Target, a DUF4274 domain-containing protein from Bacillales: MENKDISLLEELLYNTNNEKTIRRIKNIDNPIILHCFAANYNWNNGFDIPNTILENKECDLGTGLLMFHYADGYRLLESPEEVSNSPLQEWRVFMLKLQNKIMNLTFKTQNISFSPELTKIQIFKLKKRNLNISDILIKKSPGNVIDIPKI

Starting nanobody: QVQLQESGGGLVQAGGSLRLSCAASGGTISDYSMGWFRQAPGKEREFVAASGFTSRFTYYADSVRGRFTISRDNAKNTVYLEMNSLKPEDTAVYYCAALDSSSLDPERWFRGGFWGQGTQVTVSS

The site is largely helical. Target residues W43, F47, A71, L88 and W91 form a hydrophobic patch beside Y70 and D72, and face the nanobody's CDR2 loop. Target R75, E78, E82 and K125 offer a charged surface to CDR3. Numbering is sequential along each chain, without an antibody scheme. All structures and binding effects here are computed estimates that only experiments could confirm.

Problem. Nanobody S103, in CDR3, hydrogen-bonds to target E82. What does S103L do?

Solution. The mutant is predicted to bind far more weakly, with no reliable pose. Leucine has no hydroxyl to offer the carboxylate, which may explain the loss.

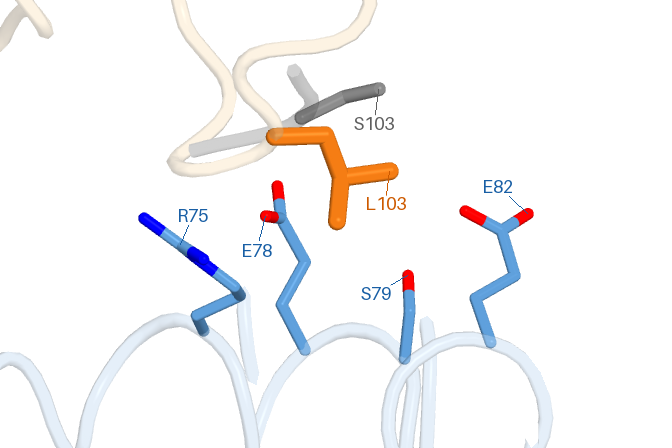
S103L near target E78 and E82, with the old side chain gray, the new one orange and target residues blue. Each close-up shows one of several predicted models, with close polar atoms joined by dashes; the description keeps to bonds found in a majority of the models.

Problem. G52, in CDR2, has no steady contact with the target. How does G52S compare with the starting design?

Solution. It is predicted to bind more tightly and becomes the current lead. The serine only grazes target D72, but nanobody S55 gains hydrogen bonds to the backbone of target Y70 and D72. Replacing flexible glycine may settle the loop.

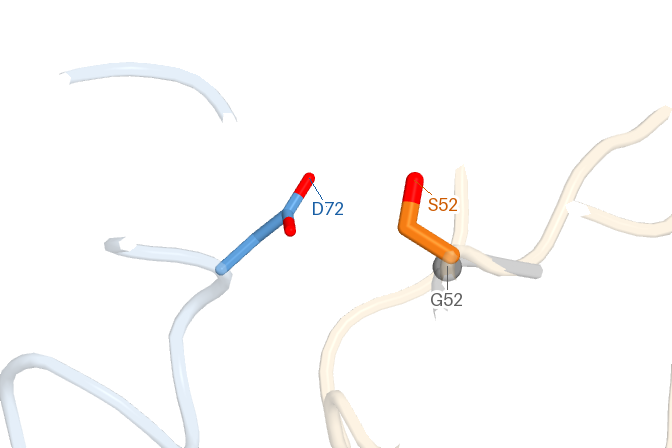
G52S beside target D72.

Problem. F57 rests on target W43, F47, A71 and W91 and forms a backbone hydrogen bond with Y70. In CDR3, S102 lies against target Y74 and R75 and bonds to E78, while E107 has no steady contact. What follows from F57R/S102A/E107G?

Solution. By the score, the mutant is far inferior. R57 still fills the patch but loses the backbone bond and brings its charge near target R75. A102 loses the side-chain bond to E78. Charge in a hydrophobic patch is a plausible culprit, though no substitution is isolated.

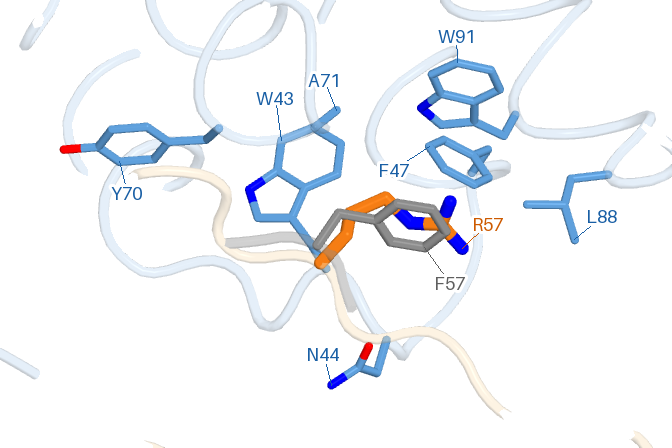
F57R among target W43, F47, A71 and W91.

Problem. R56 leans on target W43 and Y70, bonding to Y70 through both backbone and side chain. How does R56K fare?

Solution. Predicted binding is weaker. Lysine keeps the backbone bond but loses the side-chain bond and the W43 contact, and nanobody T54 leaves target E117. These losses may account for the drop in this background.

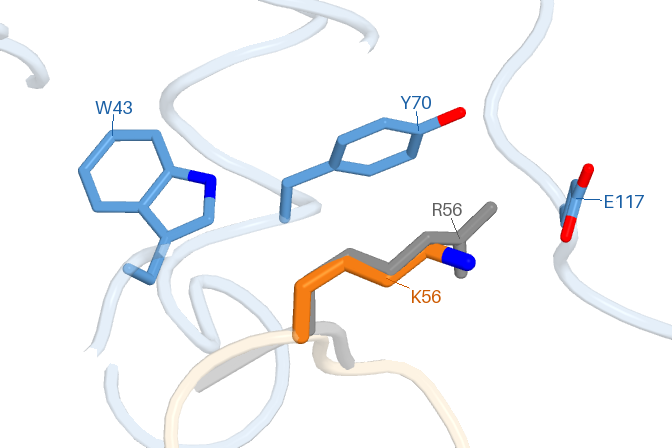
R56K with target W43, Y70 and E117.

Problem. S55 bonds to the backbone of target Y70 and D72, S102 to E78, and S103 to E82. What is the effect of S55N/S102Q/S103Y?

Solution. This mutant is predicted to bind much more weakly, and no dependable pose emerges. Larger side chains may not fit where these serines bond at close range, but the blame cannot be divided.

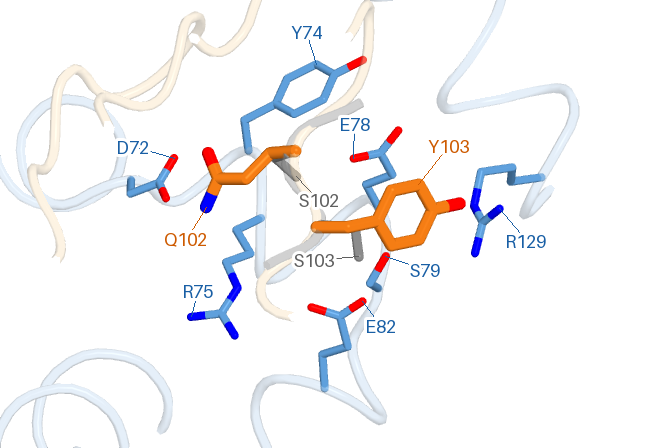
S102Q/S103Y laid onto the earlier design's pose, near target R75, E78 and E82.

Problem. F53 lies against target Y74. What happens with F53R?

Solution. The mutant is far inferior by the score and has no convincing placement. A flexible, charged chain is probably a poor substitute for a phenyl ring against tyrosine.

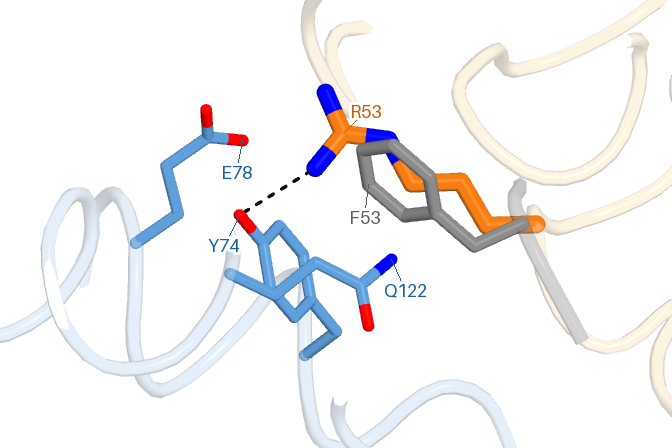
F53R near target Y74, E78 and Q122.

Problem. T58 hydrogen-bonds to target N44. How does T58P change matters?

Solution. Predicted binding tightens, and the current lead is now G52S/T58P. Proline rests against N44 without the hydrogen bond, while nanobody F57 reaches target L88. A stiffer backbone may seat that ring better.

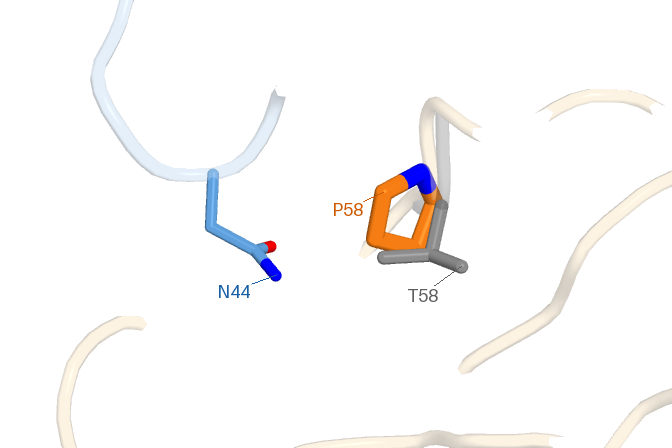
T58P beside target N44.

Problem. In the current lead, R56 touches target Y70 and makes both hydrogen bonds to it. What does R56K do in this setting?

Solution. The score is about the same, so the current lead stays. Lysine again loses the side-chain bond, but now adds contact with target W43, perhaps in compensation. The same substitution can act differently in different backgrounds.

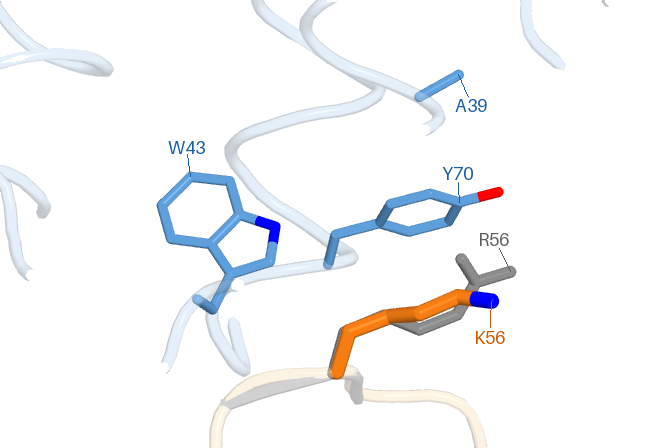
R56K with target A39, W43 and Y70.

Problem. T54 sits against target E117. What comes of T54Y?

Solution. It is predicted to bind far more weakly. Tyrosine bonds to target H69 and touches Y74, E117 and L118, yet nanobody F57 loses target L88 and nanobody D100 loses its salt bridge to target K125. The bulky ring may shift the whole binder.

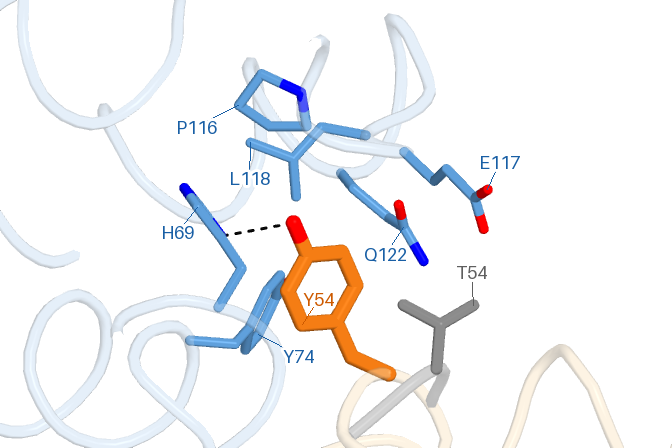
T54Y among target H69, Y74, E117 and L118.

Problem. R56 still contacts target Y70 through backbone and side chain. How does R56Y compare?

Solution. The score rates it far inferior. Tyrosine keeps the backbone bond and packing but loses the side-chain bond. In CDR3, S101 loses its bond to target E78 and S102 leaves target Y74. Since lysine can do without that side-chain bond, ring shape or lost positive charge is the likelier cause.

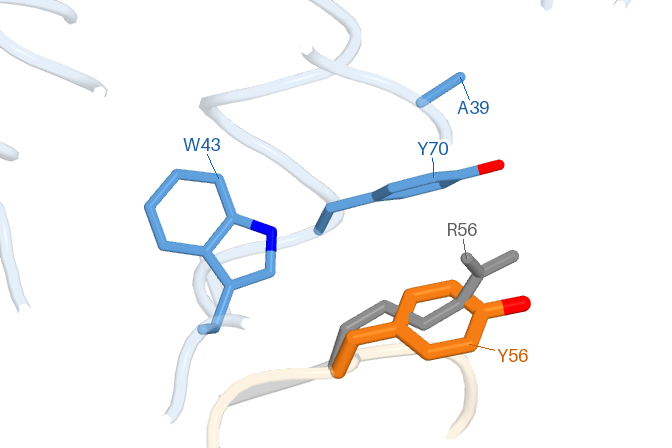
R56Y with target A39, W43 and Y70.

Problem. Y59 bonds to target D72 and touches L88, S102 meets target Y74, R75 and E78, and D105 grazes target E82. What does Y59F/S102R/D105R give?

Solution. Predicted binding is much weaker, and the pose is unresolved. Removing the hydroxyl that serves D72 could hurt, as could putting arginine beside target R75. The mutant cannot separate these effects.

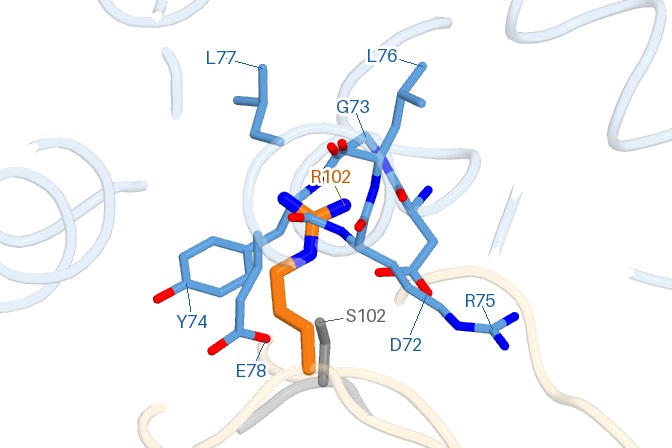
S102R laid onto the earlier design's pose, near target Y74, R75 and E78.

Problem. F57 now covers target W43, F47, A71, L88 and W91 and keeps its backbone bond to Y70. What is expected of F57I?

Solution. The mutant is far inferior by the score. Isoleucine loses L88, W91 and the backbone bond, and nanobody L104 loses its bond to target E82. Hydrophobicity alone seems insufficient, as the patch appears to need a broad ring.

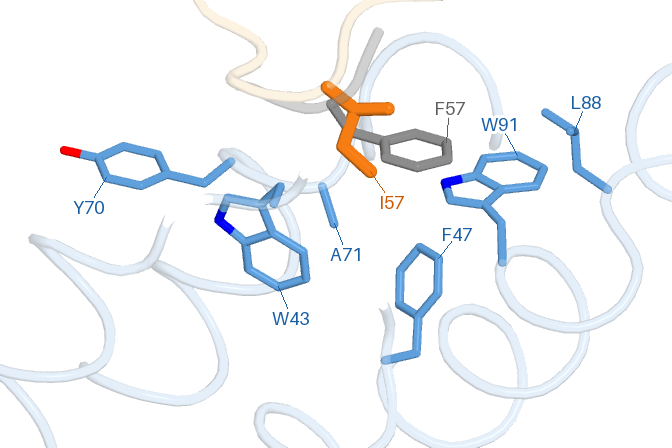
F57I among target W43, F47, L88 and W91.

Problem. F53 packs against target Y74. How does F53W perform?

Solution. It is predicted to bind far more weakly. Tryptophan keeps Y74 and adds target Q122, and nanobody S52 gains a bond to target D72, so the contacts do not explain the result.

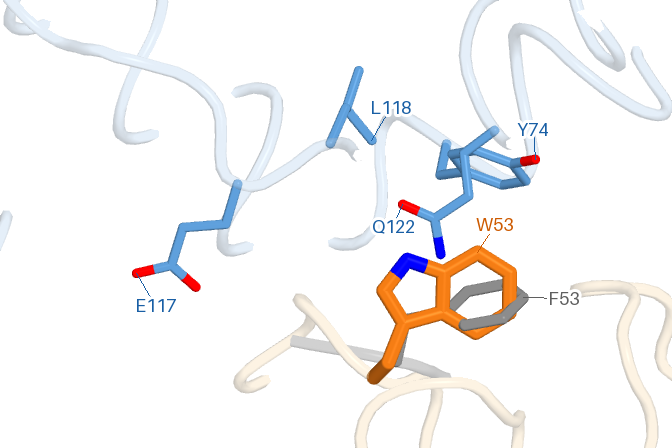
F53W near target Y74 and Q122.

Problem. L104 rests on target R75, and its backbone bonds to E82. What does L104P do?

Solution. Predicted binding weakens sharply. Proline still touches R75 but has no backbone NH to donate to E82. Nanobody S102 also loses its Y74 contact and side-chain bond to E78, suggesting a distorted loop that a new salt bridge from nanobody R108 to E82 cannot offset.

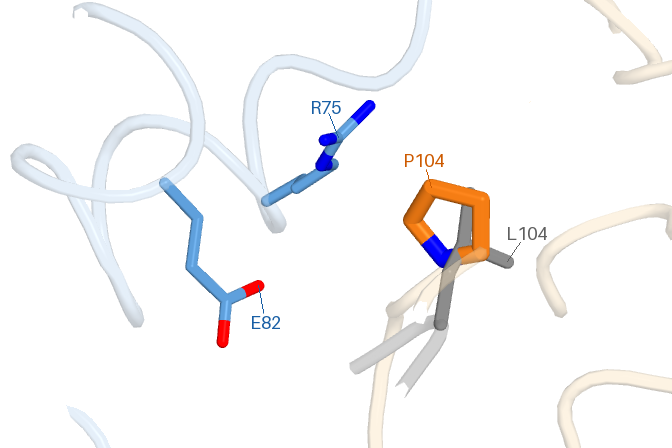
L104P with target R75 and E82.

Problem. Given the same contacts of L104 with target R75 and E82, what about L104S?

Solution. It is inferior by the score. Serine hydrogen-bonds to R75 in place of packing against it, the E82 bond disappears, and nanobody S102 trades its side-chain bond to target E78 for bonds to D72 and R75. Leucine's bulk may help hold CDR3 in position.

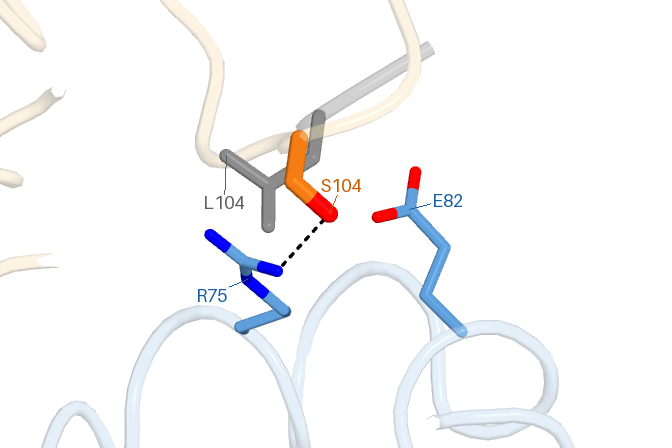
L104S with target R75 and E82.

Problem. S30, in CDR1, brushes target Q122, P58 lies against target N44, and L104 meets target R75 and E82. How does S30D/P58L/L104R fare?

Solution. The mutant is predicted to bind more weakly. D30 remains marginal, L58 hardly reaches N44, and R104 keeps both of leucine's contacts. Losing proline's rigidity or adding charge beside R75 could be responsible, but neither is tested alone.

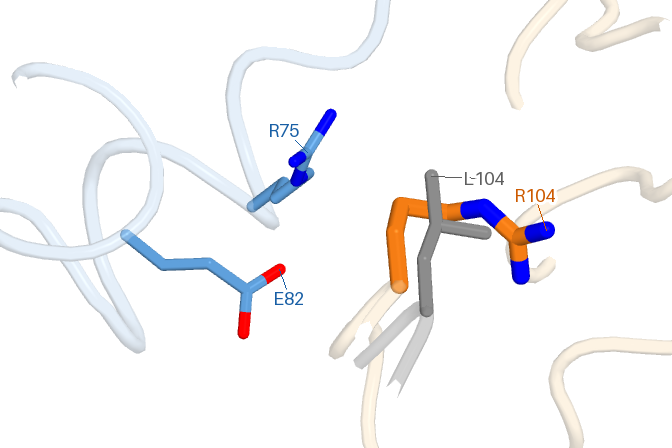
L104R with target R75 and E82.

Problem. Y59 bonds to target D72 and packs against D72 and L88. What results from Y59K?

Solution. The score ranks it inferior. Lysine forms a salt bridge with D72 but sits close to target R75, while nanobody T54, S55 and F57 each lose a contact. Repulsion and the missing ring probably outweigh the new charge pair.

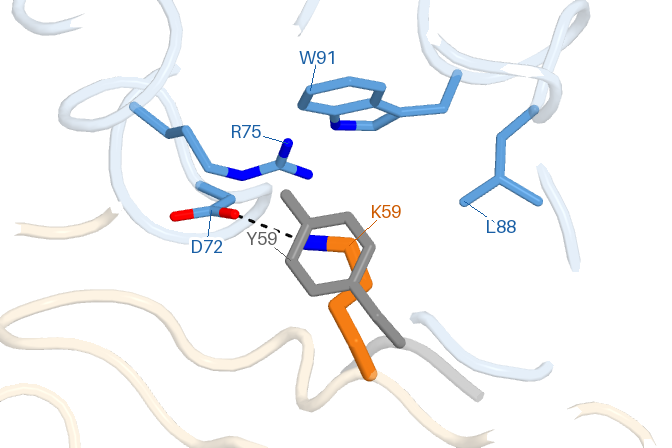
Y59K among target D72, R75, L88 and W91.

Problem. R56 bonds to target Y70, S102 meets target Y74, R75 and E78, and E107 has no steady partner. What does R56K/S102A/E107R do?

Solution. It is predicted to bind more tightly and becomes the current lead. K56 and A102 lose their side-chain hydrogen bonds but keep their backbone bonds and packing. K56 adds target W43, and nanobody S52 now bonds to target D72. R107 makes no steady contact, though its charge may suit an acidic target surface. R56K alone made little difference to this lead, but no single substitution can be credited with the gain.

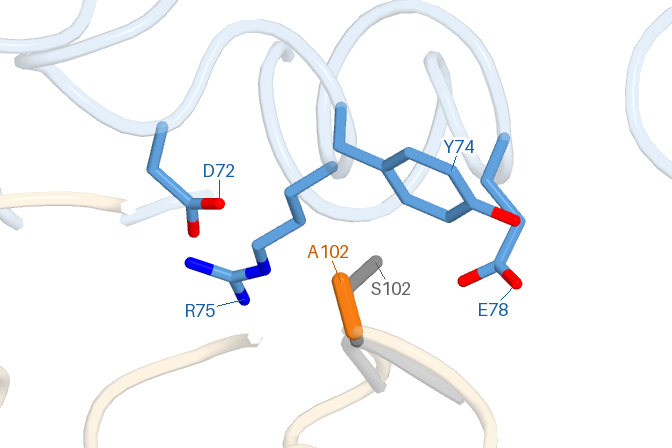
S102A among target D72, Y74, R75 and E78.

The best design overall carries G52S/R56K/T58P/S102A/E107R. It has a confidently modelled interface and is predicted to bind far more tightly than the start.

Final sequence: QVQLQESGGGLVQAGGSLRLSCAASGGTISDYSMGWFRQAPGKEREFVAASSFTSKFPYYADSVRGRFTISRDNAKNTVYLEMNSLKPEDTAVYYCAALDSASLDPRRWFRGGFWGQGTQVTVSS

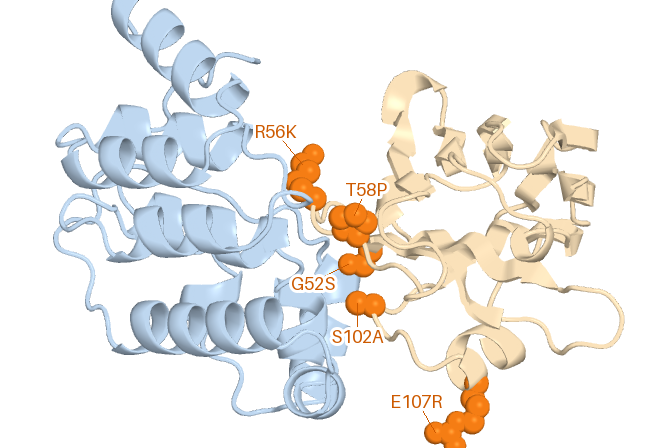
The whole final complex, with the target pale blue, the nanobody pale orange and side chains that differ from the start as orange spheres.

Against this target, the predictions favor a CDR2 that sets F57 in the hydrophobic patch, F53 against target Y74 and Y59 against target D72 and L88. Around these rings they favor small polar residues at 52, 54 and 55, lysine or arginine at 56, and proline at 58, with backbone bonds from 56 and 57 to target Y70.

In CDR3, they favor a small residue at 102 whose backbone reaches target E78, serine at 103 and leucine at 104 to engage target E82 and R75, and the salt bridge from D100 to target K125. Arginine at 107 is supported only in combination.

They disfavor added bulk at 53 and 54, tyrosine at 56, a smaller aliphatic residue at 57, leucine at 103, proline or serine at 104, and positive charge in place of the interface rings. Extra contacts at one position are a poor guide when they cost established ones elsewhere.